# Mutating a minibinder against a family 2 glycosyltransferase

The target is a glycosyltransferase family 2 protein from Synechococcales.

Target sequence: MPSAPCVDVPPAAGISVRALLVLVAHHPPAEHVQRLSSCLNALAADVAYAVVVNDHRPGEAVEQLLPGAGMTLVQQANPGYGRAFNQLWQQWCAHHGVPPLVAVLNTDLSWAPGSLESLLAWLEHHPDVTAAIPQLRFPDGQRQFLCKRNPTLLALISRRFIPRRLKPRRLRRYDHWFTMRDHSYDQVFRSTYLSGCCLLMRGATVERIGGFDPRFFLYFEDADITRRLAAHGPTVNLPIATVWHHWGRGSYTNWRLTLVNLHSAWLYFRKWGLQWW

Starting binder: DELLIHIIFLALHLYAMAFGGDGEDDYYSDLGFSDDDEFRKFFRRLVRDYSDFFRNYFRRNFR

All structures and binding effects described here are computed, and none is measured.

## Step 1: F9->L, E24->T and F39->M

Let's talk about F9->L, E24->T and F39->M. Together they are predicted to hurt binding badly. In the parent, here the starting binder, F9 on helix 1 sits among the target's L153, L156, L262, A265, W266 and F269. Loop residue E24 forms salt bridges with target R164 and K167, and F39 on helix 2 lies against target W255, R256 and L259. The variant cannot be placed reliably, so its contacts offer no explanation.

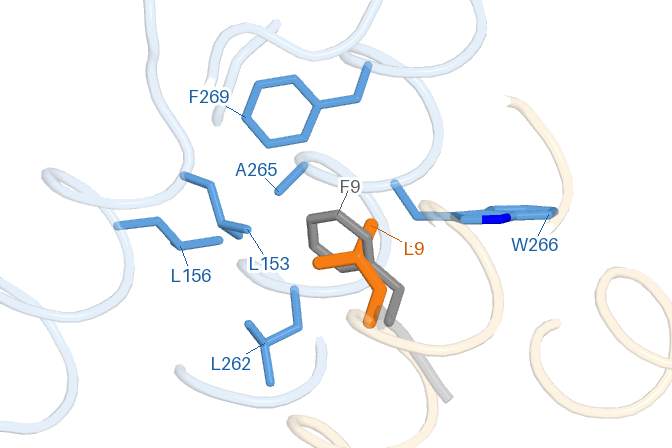
F9->L near target L153, L156, L262, W266 and F269, with the old side chain gray, the new one orange and target residues blue. Dashes in these pictures mark polar contacts in a single prediction; the description keeps to bonds found in a majority of the models.

## Step 2: E24->S, D36->G and F39->L

One would expect the E24->S, D36->G and F39->L variant to bind more weakly than the parent. S24 gives up the salt bridges and rests against target S251. G36, on helix 2, loses the aspartate's salt bridge with target R256, while L39 keeps R256 but loses W255 and L259. Lost charge pairing and reduced packing could both contribute.

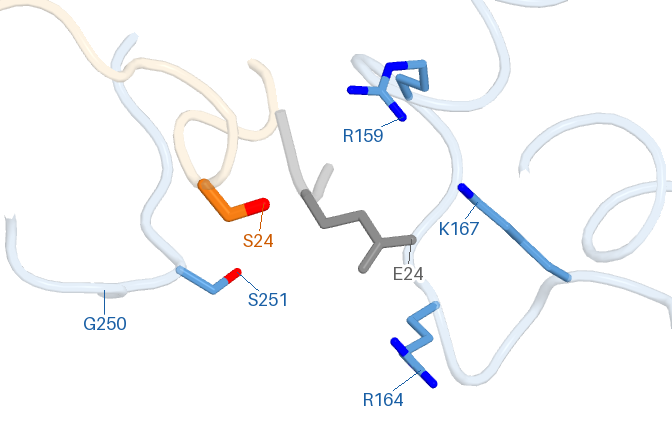
E24->S with target R159, R164, K167 and S251.

## Step 3: F39->I

Under F39->I, predicted affinity falls sharply. Isoleucine still touches target R256 but no longer reaches W255 or L259. Since this mutation comes alone, it suggests that greasiness is not enough here: the broad phenyl ring seems necessary to span this stretch of target helix.

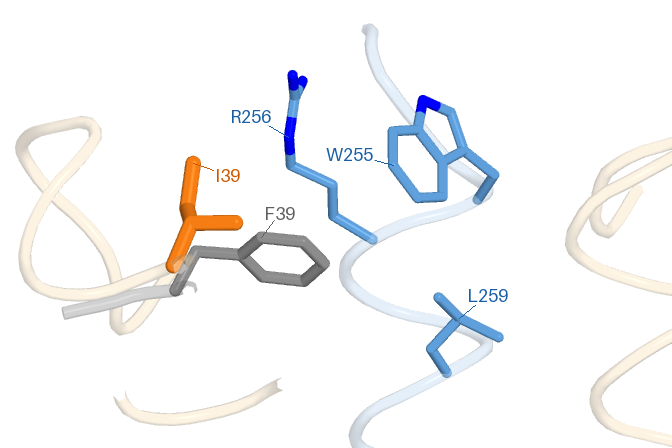
F39->I with target W255, R256 and L259.

## Step 4: H13->Y, Y27->D and F39->Q

Binding-wise, the H13->Y, Y27->D and F39->Q variant is predicted to be severely impaired. On helix 1, Y13 keeps the histidine's packing against target L259, L262 and H263 but loses its hydrogen bonding. In the loop, D27 trades aromatic packing on target F138, L146 and W247 for a salt bridge with K148. Q39 hydrogen-bonds to target R256 but loses W255 and L259, echoing step 3, though the blame cannot be divided.

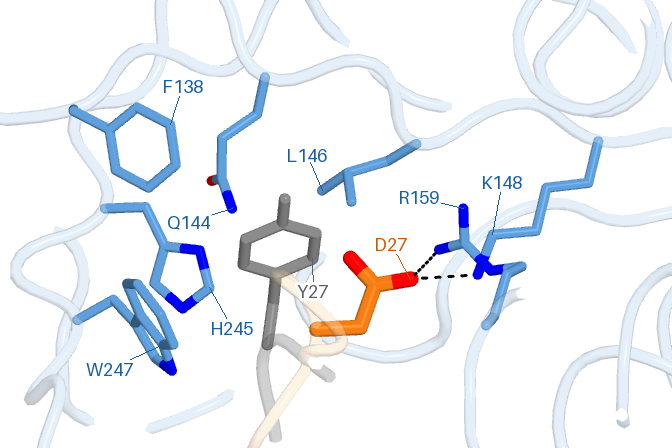
Y27->D with target F138, L146, K148 and W247.

## Step 5: F42->N

Let's talk about F42->N. It is predicted to hurt binding. From helix 2, F42 covers target L259, V260 and H263, whereas the small, polar asparagine touches only F217. The binder's nearby F39 also slips off L259, so the ring at 42 may both bury nonpolar surface and support its neighbor.

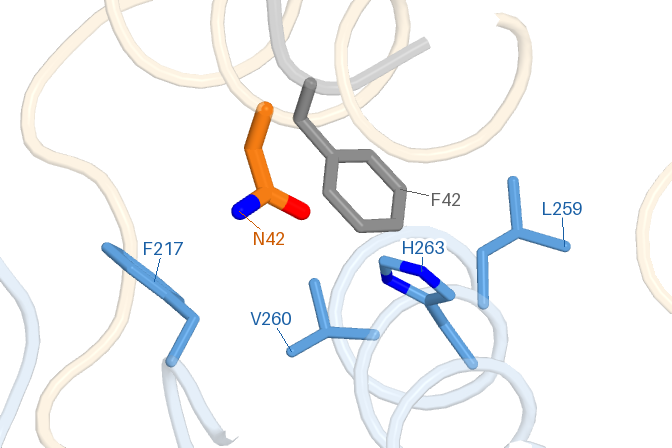
F42->N with target F217, L259, V260 and H263.

## Step 6: L31->Q

One would expect the L31->Q variant to bind more tightly than the parent. In the binder's loop, L31 packs against target H26, Y81 and L218. Glutamine keeps Y81 and L218 and adds hydrogen bonds to target N106 and the backbone of target V24. The binder's Y28 and D30 gain hydrogen bonds too, although some contacts earlier in the loop disappear. The amide probably satisfies polar groups that leucine cannot. This variant becomes the parent.

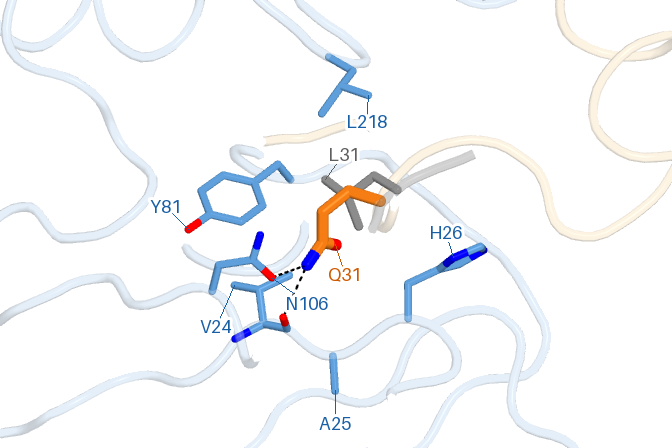
L31->Q with target V24, H26, Y81, N106 and L218.

## Step 7: F9->E, E24->D and Q31->Y

Under F9->E, E24->D and Q31->Y, predicted affinity drops steeply. E9 brings a charge to a hydrophobic patch and retains only target W266, while the binder's L4 and I8 lose target W276. D24 switches its salt bridge from target K167 to R160. Y31 hydrogen-bonds to target N78 but abandons V24 and N106. Both helix 1 packing and loop anchoring appear to suffer.

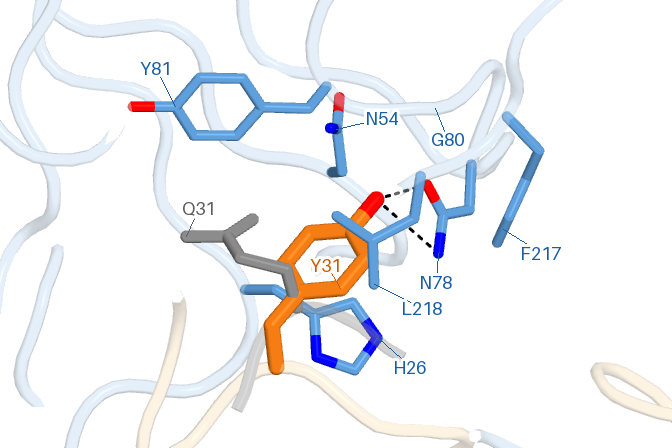
Q31->Y with target H26, N78, Y81 and L218.

## Step 8: A16->V, G21->V and Y27->E

Binding-wise, the A16->V, G21->V and Y27->E variant is predicted to be improved. On helix 1, V16 extends alanine's contact with target F161 to W255, T258 and L259. Loop residue V21 packs against F161, which glycine only grazed, and its backbone hydrogen-bonds to T258.

E27 keeps target H245 and W247 and gains hydrogen bonds with S195 and, through its backbone, N106, despite lying near the like-charged D222. The valines plausibly fill spare room while the glutamate finds polar partners, but no mutation is tested alone. All three pass into the new parent.

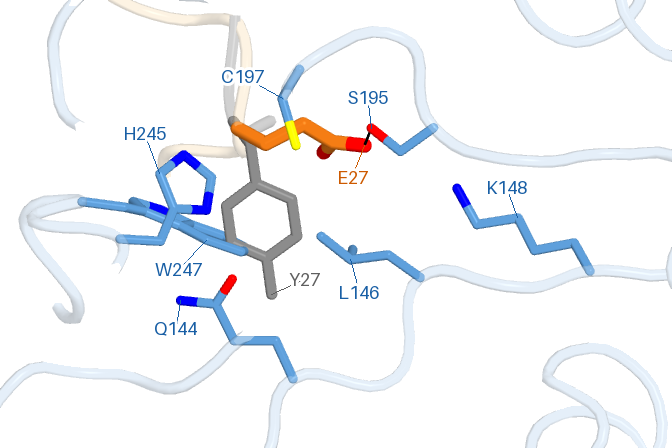
Y27->E with target L146, S195, C197, H245 and W247.

## Step 9: H13->T, E38->N and F42->V

Let's talk about H13->T, E38->N and F42->V. The combination is predicted to hurt binding greatly. T13 loses the histidine's hydrogen bonding and touches only target L259. On helix 2, N38 exchanges hydrogen bonds with target H26 and N78 for one with D55. V42 keeps only target F217, losing L259, V260 and H263. That resembles step 5, making the missing ring a likely contributor.

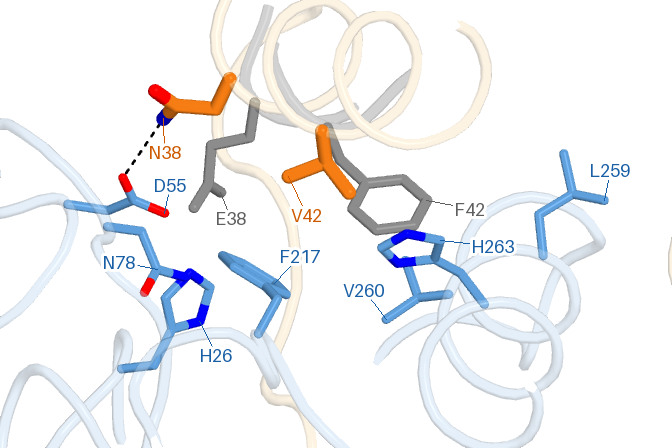
F42->V and E38->N with target H26, D55, N78, F217, L259, V260 and H263.

## Step 10: F9->V, D25->T and G32->T

One would expect the F9->V, D25->T and G32->T variant to bind far more weakly than the parent. In the loop, T25 replaces a backbone hydrogen bond to target W247 with bonds to the G248 and G250 backbone, and T32 adds packing against target L218 and L257. V9, however, reaches only target W266. Emptying the phenylalanine's pocket may outweigh whatever the loop gains.

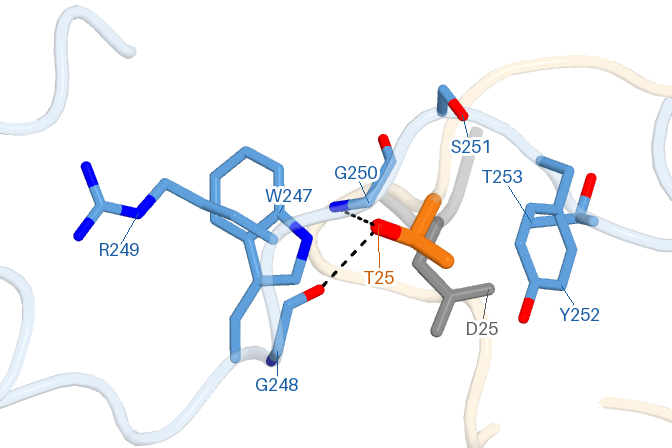
D25->T with target W247, G248, G250 and Y252.

## Step 11: M17->R

Under M17->R, predicted affinity moves downward. From helix 1, methionine packs against target L259, while arginine lies against W255 instead and finds no salt bridge. Farther along the helix, the binder's H6 loses its hold on target W266 and R270. A charged group probably suits this nonpolar spot poorly and may shift the helix.

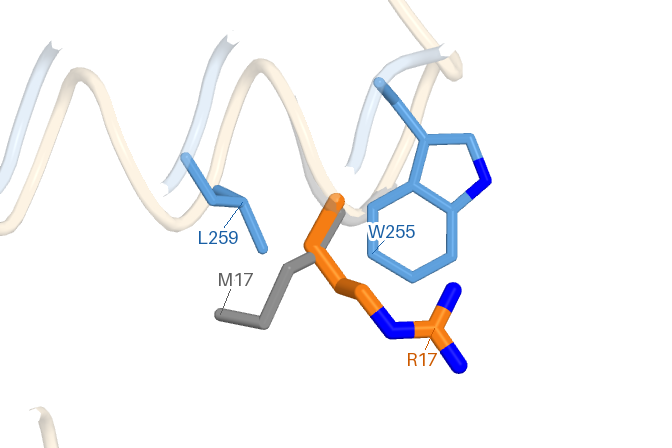
M17->R with target W255 and L259.

## Step 12: F39->M

Binding-wise, the F39->M variant is predicted to be impaired. Methionine keeps target R256 but loses W255 and L259, and the binder's F33 loses target L257. Isoleucine, leucine and glutamine left the same gap at 39, so even a long, flexible side chain seems unable to replace the flat ring.

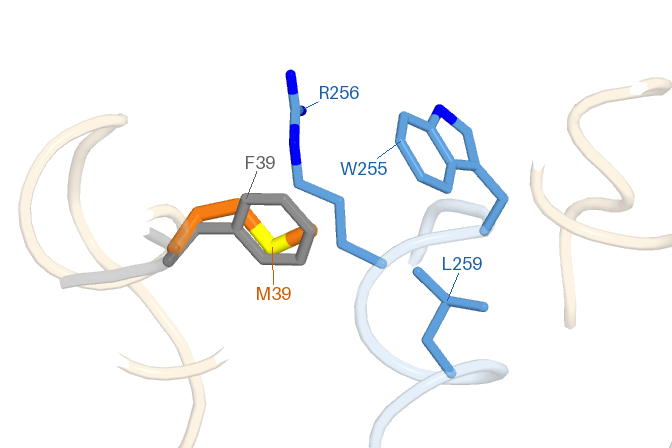
F39->M with target W255, R256 and L259.

## Step 13: L12->R, F33->L and R45->I

Let's talk about L12->R, F33->L and R45->I. They are predicted to hurt binding severely. On helix 1, L12 nestles against target I157, F161 and L262, but arginine finds no lasting partner. In the loop, L33 keeps most of the phenylalanine's contacts but misses target V260. On helix 2, I45 loses the arginine's hydrogen bond to the backbone of target R215. Charge at the hydrophobic position 12 is a plausible culprit, though not an isolated one.

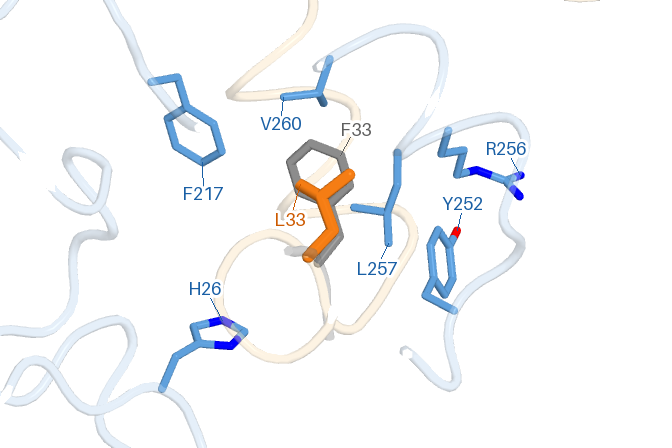
F33->L with target F217, R256, L257 and V260.

## Step 14: F9->M, Y15->L and F39->L

One would expect the F9->M, Y15->L and F39->L variant to bind much more weakly than the parent. M9 fills part of the pocket but misses target L153 and F269. L15, on helix 1, preserves the tyrosine's contact with target F161, while L39 again holds only R256. Removing both phenyl rings probably costs too much packing.

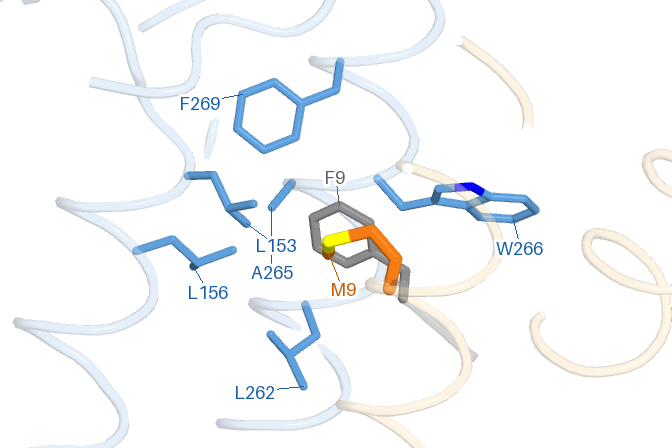
F9->M with target L153, L156, L262, A265, W266 and F269.

## Step 15: H6->S, H13->T and L46->I

Under H6->S, H13->T and L46->I, predicted affinity moves upward. On helix 1, S6 keeps a hydrogen bond to target W266 but releases R270, which the binder's I5 and F53 now pack against. F53 also gains W266. T13 only skims target L259 and L262, and I46 on helix 2 touches target H263 as leucine did.

The smaller serine may make room for its neighbors, but the contacts do not clearly explain the gain. Evidently H13->T can be tolerated, so it need not have caused the loss in step 9. All three mutations are kept.

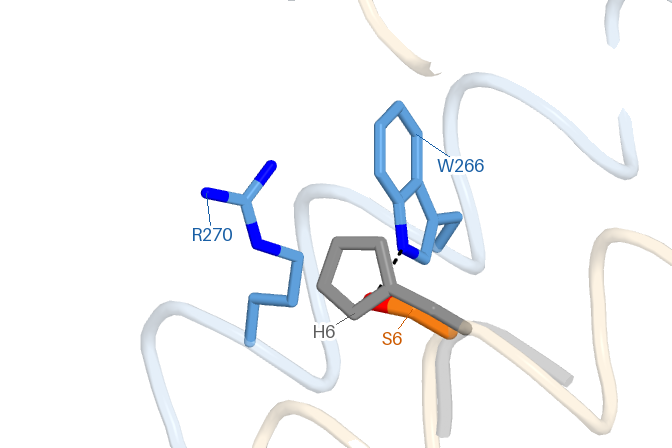
H6->S with target W266 and R270.

## The resulting design

The best design comes from step 15 and carries H6->S, H13->T, A16->V, G21->V, Y27->E, L31->Q and L46->I. It has a confidently modelled interface and is predicted to bind far better than the starting binder.

Final sequence: DELLISIIFLALTLYVMAFGVDGEDDEYSDQGFSDDDEFRKFFRRIVRDYSDFFRNYFRRNFR

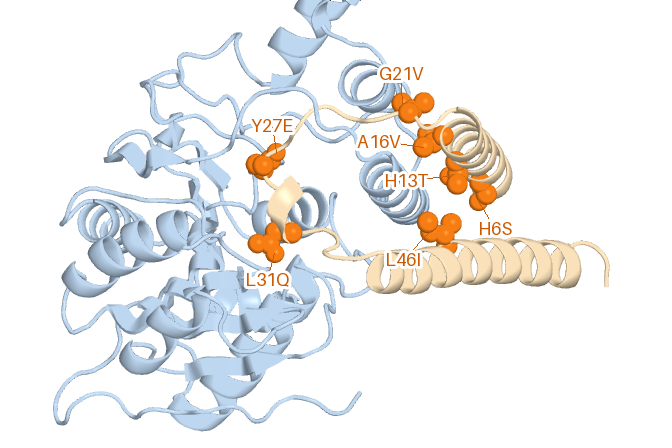
The whole final complex, with the target pale blue, the binder pale orange and side chains that differ from the start as orange spheres.

## What this target wants from a binder

The predictions favor phenylalanines at binder positions 9, 39 and 42, covering the target helix from W255 to F269. Single mutations support F39 and F42, while the case for F9 rests on combinations. Around them, the favored side chains are nonpolar: L12, V16, M17, V21 and F33, facing target residues such as I157, F161, L259 and V260.

In the loop, the predictions favor side chains that both pack and hydrogen-bond, most clearly Q31 against target V24 and N106. Binder E27 and Y28 play similar roles near target S195 and C197. Positions 6 and 13 accept small polar residues, at least alongside I46.

The predictions argue against shrinking the three rings, putting charge at 9, 12 or 17, or trading broad hydrophobic contact for an isolated polar bond.